# Reshaping a minibinder against a Nudix hydrolase domain

A histidine, next to a proline in a surface loop, is the landmark of this site on a Nudix hydrolase domain-containing protein. Its ring offers a flat face for packing as well as polar edges. The starting design was an 88-residue minibinder modelled against it.

Target sequence: MSKVVRVGVGVIIKRGNQILLGERIGAHGANTWATPGGHLEFGESIESCAAREVLEETGLTVEDVKQVGFTNDLFEREDKHYITIFVEARCDEGDAQILEPHKCKQWQWFTWDNLPQPLFIPMVNLIEANPTHFNAEI

Starting binder: GLFDFDAWTEQEKRDLERALEAGDPEAFADVMLRIEERMLRERRERGTLDEDDASYGMSEEEYARYRAQKREALKKLAERLKRKLEAQ

Predicted structure:
Amino acid sequence: MSKVVRVGVGVIIKRGNQILLGERIGAHGANTWATPGGHLEFGESIESCAAREVLEETGLTVEDVKQVGFTNDLFEREDKHYITIFVEARCDEGDAQILEPHKCKQWQWFTWDNLPQPLFIPMVNLIEANPTHFNAEI
Amino acid sequence: GLFDFDAWTEQEKRDLERALEAGDPEAFADVMLRIEERMLRERRERGTLDEDDASYGMSEEEYARYRAQKREALKKLAERLKRKLEAQ
């Protein structure tokens, strides 16, 4: 089996001063809280990937997708390596559905000063690299 | 994934369009679940099914529960889409 570096997109969905996080299950980073997101597909723009993954995982429709940074994450135990491109997006209405219950246990909204623990490591890395932008305690 | 519309067949697109036109959450969920089942079957046949995919490592009972949960979520999604279209 060849080792590959994969590209993911993580979507920070904003609703007022809150963001949407879900409790991961199944794959790498299980039992941590992360944004919705998934793999960037061949030929897909980052913004299209963000909207598609949010719709697939939560049923929400997002607007105003804007790239905010990226992280380089090696999950040695799982033998996985991701470049994760993070975007911010806005969603003012609707309840997040658990459309992929094999990968997500629940969705909740959190303020930046009260994020759940533990966070998915790529998100920790993003916040630590951009402390002024996120103004988060982790 | 499921909402990768380029991976849908033309018949699947037409079936979804009919379900949306009818305003029928049950039909919408049925179409979406059939599409997912086809995609999972194809990945299994190609040997590319992995832990990110539904049905991976699931018993028949677990997969049935997964499908039931997803069906209810898809019905709610169909209702929200209907309300957004009517509000335009």

All structures and binding effects here were computational predictions, with no experimental measurements behind them.

At the start, binder Ala54, Met58 and Tyr66 gathered around that histidine, target His102. The binder's third helix ran past target Pro101, Leu99, Gln97 and Gly59, while its N-terminal loop met the target helix bearing Leu55 and Glu56. Each trial was made from, and compared with, the best design so far, called the working design.

## The third helix and its neighbouring loops

Trial 1 combined aspartate 6 to glutamate, alanine 68 to glutamate and arginine 80 to glutamate. Once these were in place, the binder was predicted to bind more tightly, and it became the working design. Binder Arg80 had hydrogen-bonded to the backbone of target Gly59. Glu80 instead lay against target Gly94 and Asp95, bonding to the latter's backbone despite their like charges. Positions 6 and 68 had no stable contact before or after, and binder Ala54 lost its backbone bond to target His102. This trial alone could not apportion credit.

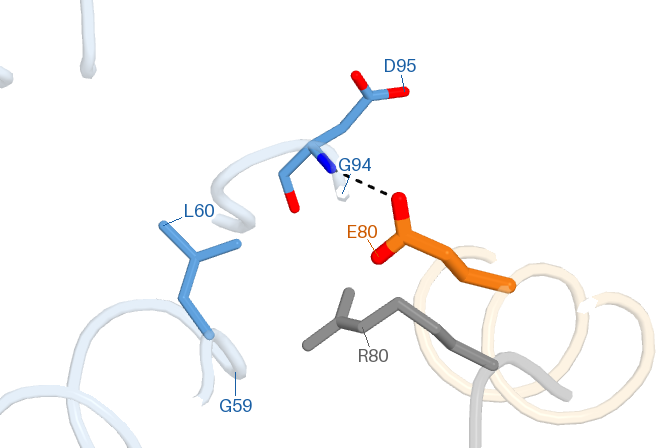
Arginine 80 to glutamate near target Gly59, Gly94 and Asp95, with the old side chain gray, the new one orange and target residues blue. Each close-up shows one of several predicted models, with close polar atoms joined by dashes; the text goes by what most predictions agree on, which may be fewer bonds.

Trial 2 changed leucine 74 to phenylalanine. Following this mutation, the complex showed greatly impaired predicted binding. Both side chains packed against target Leu99, and binder Lys70 now did too. The contacts did not explain the loss, though a rigid ring may have fitted less well than leucine.

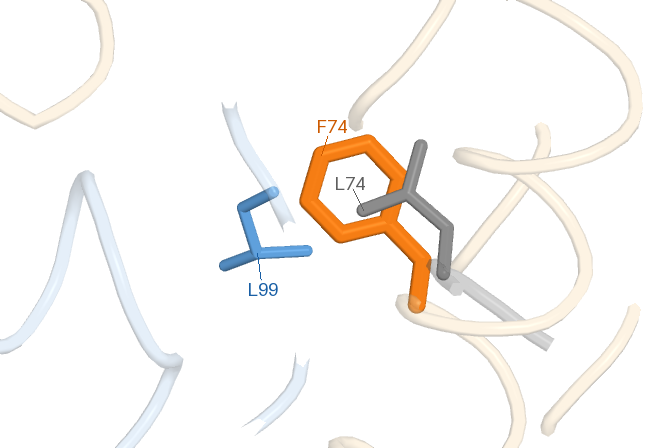
Leucine 74 to phenylalanine beside target Leu99.

Trial 3 changed methionine 58 to histidine, in a binder loop. Relative to the working design, computed binding was essentially unchanged, and methionine stayed. Met58 had rested on target His102, which His58 only grazed. New packing by binder Ala54 on His102, and by Lys70 on target Leu99 and Pro101, may have compensated.

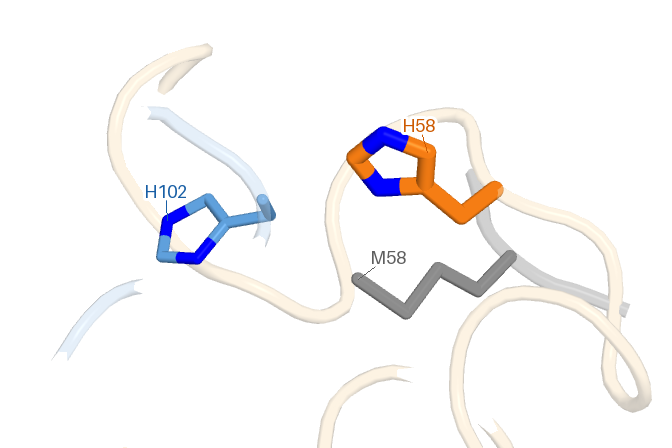
Methionine 58 to histidine beside target His102.

Trial 4 changed leucine 77 to phenylalanine. Predicted binding under this mutation was impaired. The ring kept leucine's contact with target Gly59 and reached target Leu55, but the binder shifted. Its Phe5 and Glu6 found new partners, while its Phe3, Lys70 and Lys76 lost contacts with target Glu56, Leu99 and Gln97, respectively. The extra bulk apparently cost more than it gained.

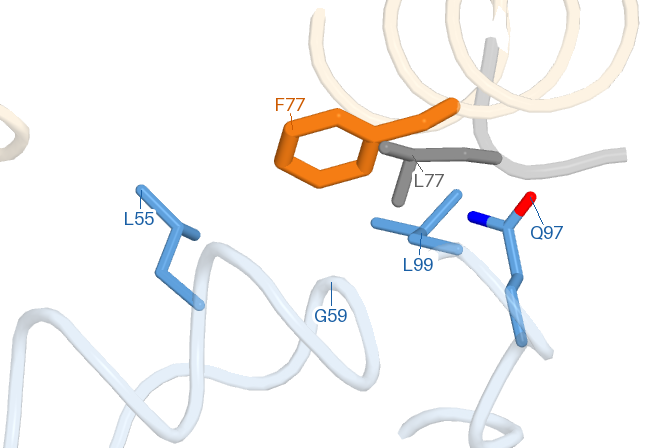
Leucine 77 to phenylalanine among target Leu55, Gly59, Gln97 and Leu99.

Trial 5 brought together glycine 1 to tyrosine, aspartate 52 to glutamine and leucine 74 to valine. Modelled binding strength seemed lower than for the working design. Binder Asp52 had made a backbone hydrogen bond to target His102, and Leu74 had packed on target Leu99. The variant sat in a different pose, where Tyr1, Gln52 and Val74 merely brushed target Gln67, Lys66 and Ala129. No single mutation could be blamed.

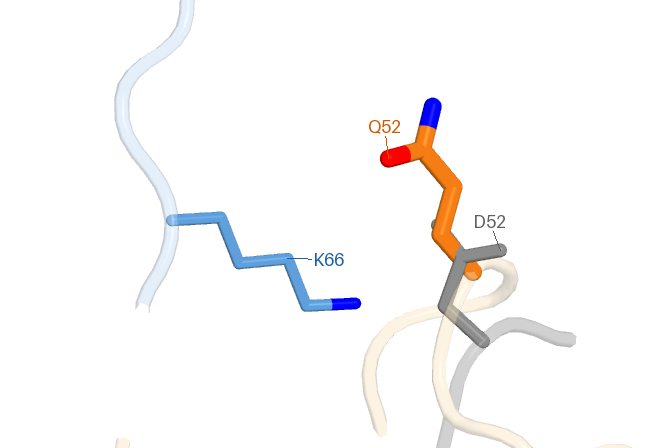
Aspartate 52 to glutamine near target Lys66, with the old binder laid onto the new pose.

Trial 6 combined leucine 2 to glutamine, aspartate 53 to lysine and glutamine 69 to isoleucine. With all three installed, the binder was expected to bind far more loosely. Binder Gln69 had packed on target Pro101, while Leu2 and Asp53 had only skimmed target Glu56 and His102. The variant could not be placed reliably, so the cause stayed open.

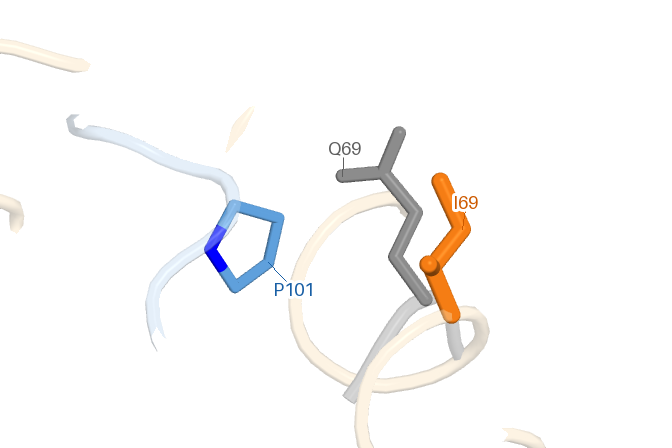
Glutamine 69 to isoleucine near target Pro101, with the variant laid onto the earlier pose.

## The two ends of the binder and the Gln97–Leu99 stretch

Trial 7 changed phenylalanine 3 to threonine, lysine 76 to leucine and lysine 84 to glutamate. The resulting complex showed impaired predicted binding. Binder Phe3 had covered target Leu55, Glu56 and Leu99, whereas the small Thr3 scarcely reached Leu55. Positions 76 and 84 gave up their packing on target Gln97 and Glu93. The pose shifted, bringing binder Phe5 and Glu6 into contact but pulling Gln69, Lys70 and Leu74 off target Pro101 and Leu99. Losing the aromatic ring was one plausible cause among several.

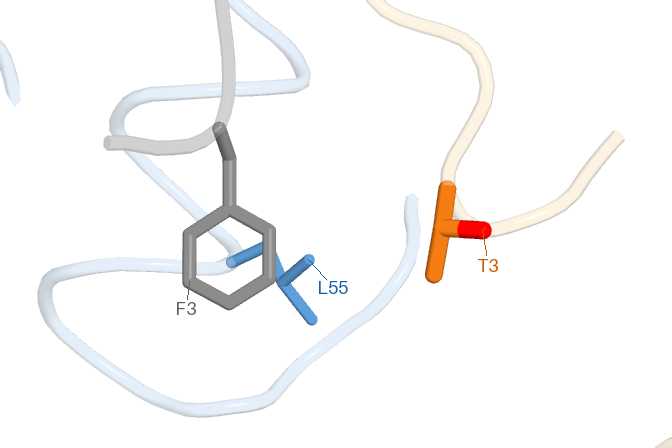
Phenylalanine 3 to threonine near target Leu55, with the old binder laid onto the new pose.

Trial 8 returned glutamate 80 to arginine. Against the working design, computed binding deteriorated. Arginine recovered its bond to the backbone of target Gly59 but surrendered the contacts with target Gly94 and Asp95. This reversal isolated position 80 and supported glutamate there, suggesting that local fit outweighed repulsion from Asp95.

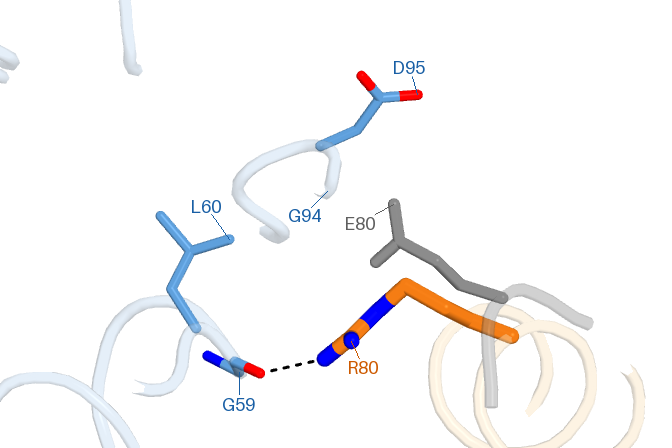
Glutamate 80 to arginine near target Gly59, Gly94 and Asp95.

Trial 9 changed alanine 73 to glycine. Predicted binding was roughly preserved, and alanine was retained. Both residues made only glancing contact with target Gln97, Ile98 and Leu99, while binder Lys70 gained packing on target Pro101. Alanine's methyl group apparently contributed little.

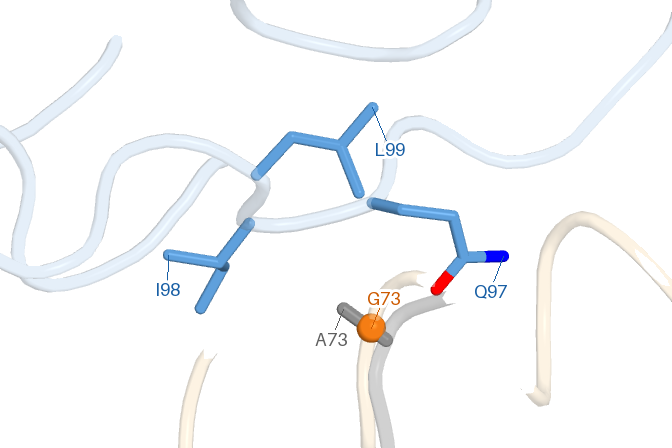
Alanine 73 to glycine facing target Gln97, Ile98 and Leu99.

Trial 10 combined glycine 1 to lysine, phenylalanine 3 to tyrosine and aspartate 53 to leucine. The variant's modelled binding strength seemed far below the working design's. No dependable pose emerged to show whether tyrosine could keep Phe3's packing on target Leu55, Glu56 and Leu99. The other two positions had hardly touched the target, but that did not clear them.

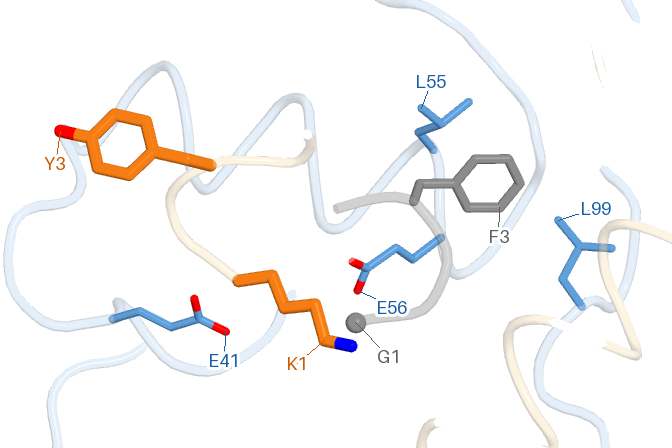
Phenylalanine 3 to tyrosine and glycine 1 to lysine near target Glu41, Leu55, Glu56 and Leu99, with the variant laid onto the earlier pose.

## Around His102 and Leu99

Trial 11 made aspartate 53 to leucine alone. With this mutation, the binder was predicted to bind far more loosely. Asp53 had only grazed target His102, yet its replacement left no trustworthy pose. The small polar side chain may have shaped the binder loop or suited its polar surroundings. This mutation could have accounted for the previous loss, leaving Lys1 and Tyr3 unjudged.

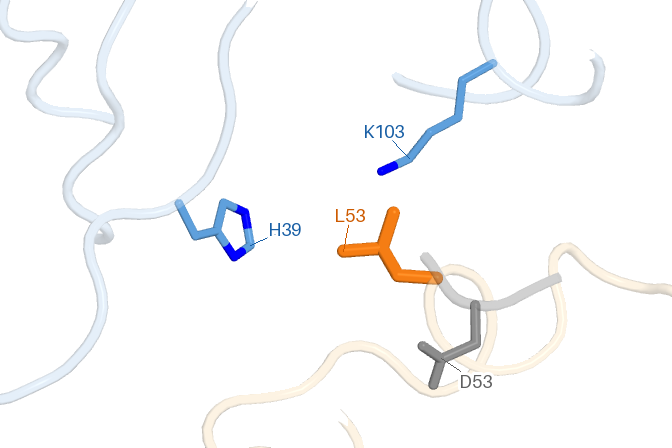
Aspartate 53 to leucine near target His39 and Lys103.

Trial 12 changed alanine 73 to tyrosine. Following the swap, the complex showed severely impaired predicted binding. Alanine had sat lightly against target Gln97, Ile98 and Leu99, and the variant had no reliable placement. A broad, rigid ring may have been hard to accommodate there.

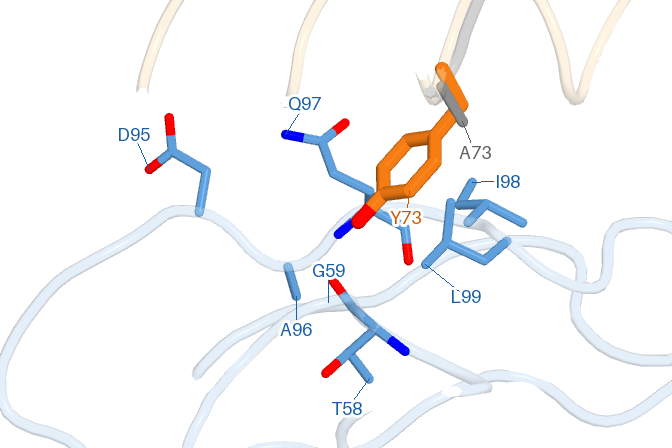
Alanine 73 to tyrosine near target Gly59, Gln97, Ile98 and Leu99, with the variant laid onto the earlier pose.

Trial 13 combined tyrosine 66 to asparagine, lysine 70 to phenylalanine and lysine 84 to asparagine. Relative to the working design, computed binding deteriorated sharply. The mutations removed a ring packed on target Pro101 and His102, a hydrogen bond donor to the backbone of target Leu99, and a side chain resting on target Glu93. With the pose uncertain, these losses could not be separated.

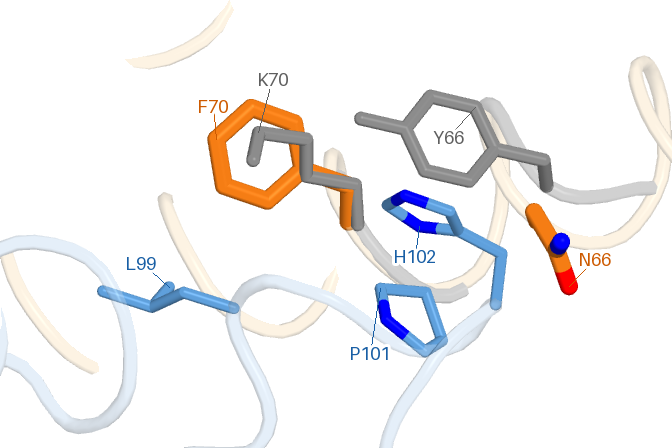
Lysine 70 to phenylalanine and tyrosine 66 to asparagine near target Leu99, Pro101 and His102, with the variant laid onto the earlier pose.

Trial 14 changed serine 55 to glycine. Predicted binding under this mutation was improved, and the variant became the working design. Neither residue held a lasting contact with the target, so contacts offered no explanation. Glycine permits backbone angles that other residues resist, and it may have relaxed the binder loop facing target His102.

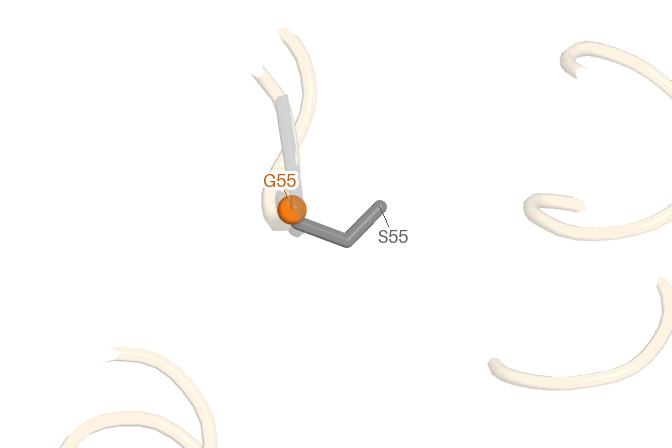
Serine 55 to glycine, with no target residue close enough to be drawn.

Trial 15 joined glutamate 51 to histidine, tyrosine 66 to phenylalanine and alanine 73 to serine. Modelled binding strength seemed much lower than for the working design, and no credible pose was found. Binder Glu51 had formed a salt bridge with target Lys80, which histidine could not mimic. Phenylalanine removed the hydroxyl from the ring beside target Pro101 and His102, and serine added one near target Ile98. Any of these could have mattered.

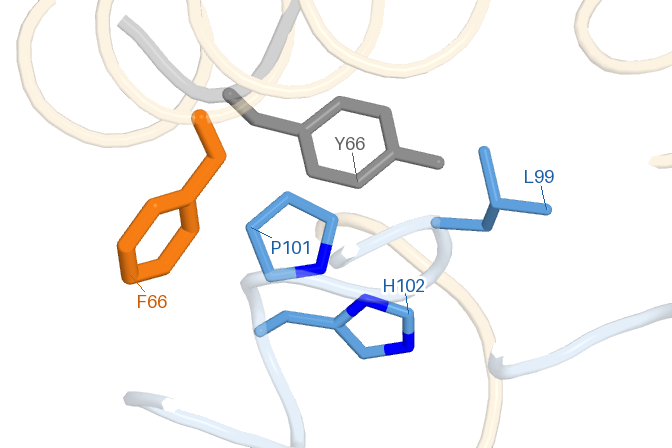
Tyrosine 66 to phenylalanine near target Leu99, Pro101 and His102.

## The Ile98 loop, the Leu55 helix and their surroundings

Trial 16 changed alanine 73 to arginine. Once arginine was in place, the binder was predicted to bind more tightly, and this became the working design. Where alanine had made little contact, Arg73 hydrogen-bonded to the backbone of target Ile98 and packed on target Leu99. A flexible stem with a hydrogen-donating tip seemed to suit this loop.

The pose also shifted. Binder Phe5 settled on target Ala51, Arg52 and Leu55, while binder Phe3 left target Glu56 and Leu99, and binder Tyr66 left target Pro101. Similar Phe5 contacts had appeared in trials 4 and 7, so they did not guarantee a gain.

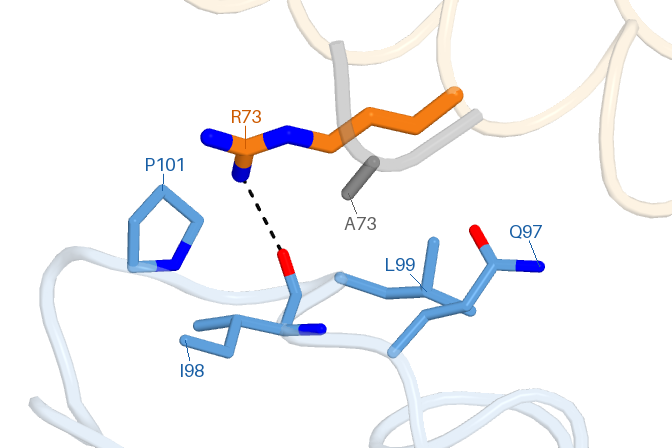
Alanine 73 to arginine beside target Gln97, Ile98, Leu99 and Pro101.

Trial 17 combined phenylalanine 3 to tryptophan, threonine 48 to alanine and leucine 77 to arginine. Following these mutations, the complex showed greatly impaired predicted binding. Arg77 kept the contact with target Gly59 and added hydrogen bonds to target Gln97 and the Asp95 backbone. However, Trp3 lost Phe3's packing on target Leu55, and Ala48 lost a faint contact with target Arg6. Binder Trp8 and Asp50 also stopped packing on target Glu56 and His39. New hydrogen bonds apparently could not offset the disruption.

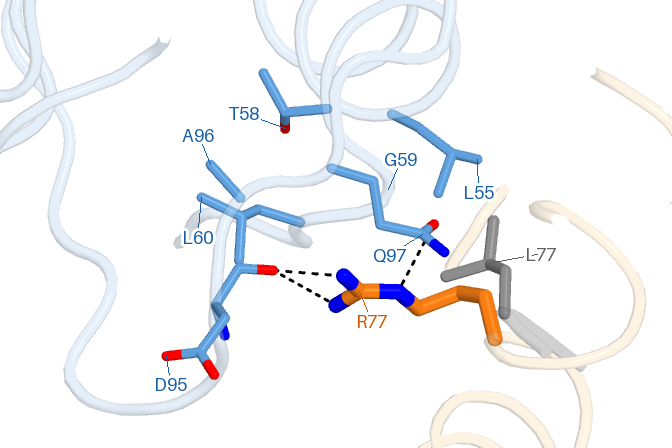
Leucine 77 to arginine among target Leu55, Gly59, Asp95 and Gln97.

Trial 18 changed aspartate 53 to asparagine. Compared with the working design, computed binding stayed about level, and aspartate was kept. Both side chains just brushed target His102. Binder Tyr66 regained target Pro101, while binder Asp50 and Asp52 lost contacts with target His39 and Ala27. Set beside the leucine result, this suggested that position 53 depended on shape or polarity more than charge.

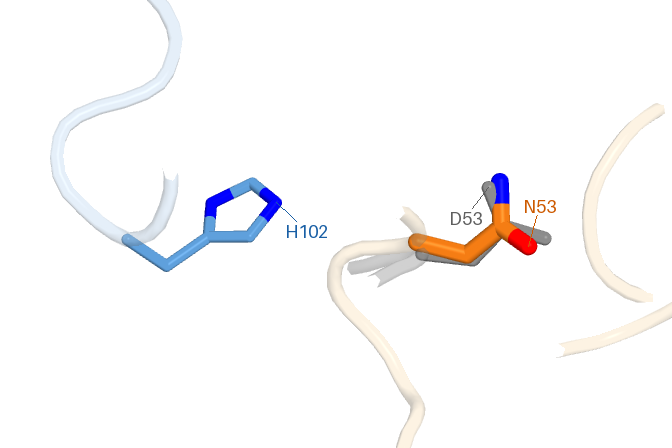
Aspartate 53 to asparagine beside target His102.

Trial 19 changed arginine 73 to phenylalanine. Predicted binding under this mutation was heavily impaired. The ring packed on target Gly59 and Leu99 but could not replace arginine's hydrogen bond to target Ile98. The pose shifted, with binder Leu2 and Phe3 bonding to target Glu56 and binder Phe5 leaving the target helix. As with tyrosine, an aromatic ring seemed poorly suited here.

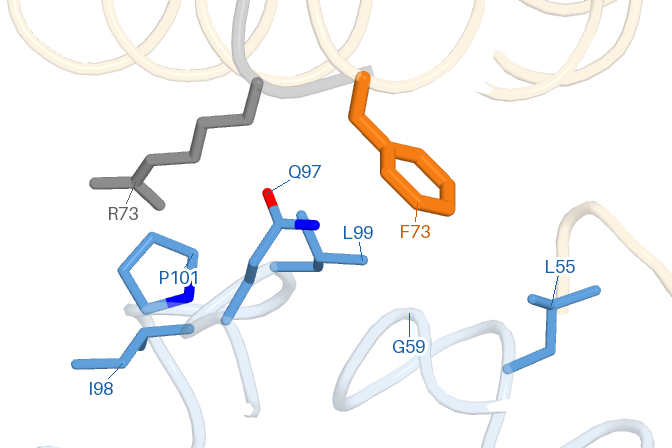
Arginine 73 to phenylalanine among target Leu55, Gly59, Ile98 and Leu99.

## The whole interface

The best design came from trial 16. It carried Glu6, Gly55, Glu68, Arg73 and Glu80, had a confidently modelled interface, and was predicted to bind far better than the start.

Final binder: GLFDFEAWTEQEKRDLERALEAGDPEAFADVMLRIEERMLRERRERGTLDEDDAGYGMSEEEYARYREQKRERLKKLAEELKRKLEAQ

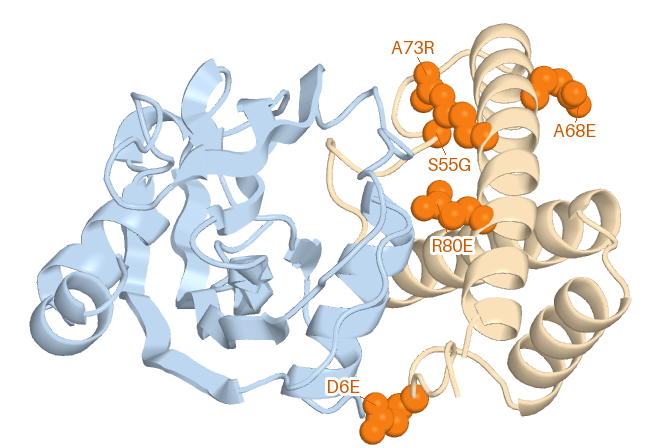
The final complex, with the target pale blue, the binder pale orange and side chains that differ from the start as orange spheres.

The predictions favored a long, flexible hydrogen bond donor at binder position 73, with arginine reaching the backbone of target Ile98 and lying on Leu99. They preferred leucine at binder positions 74 and 77, and glycine over serine at 55. Glutamate beat arginine at 80 in the earlier pose, although it had no stable contact in the final one.

On the target helix, the final model placed binder Phe3, Phe5 and Trp8 over Leu55 and its neighbours, with binder Glu6 hydrogen-bonded to target Ser45 and Ser48. Binder Asp50 and Glu51 formed salt bridges with target Lys80, as did Asp50 with target Arg6 and binder Arg43 with target Glu41. Target His102 was held by the ring of binder Tyr66 and backbone bonds from binder Asp52 and Ala54. These roles were inferred from the structure, without single mutations to test them.

The predictions argued against aromatic rings at binder positions 73, 74 and 77, and against leucine at 53, where a small polar residue, aspartate or asparagine, was favored despite hardly touching the target.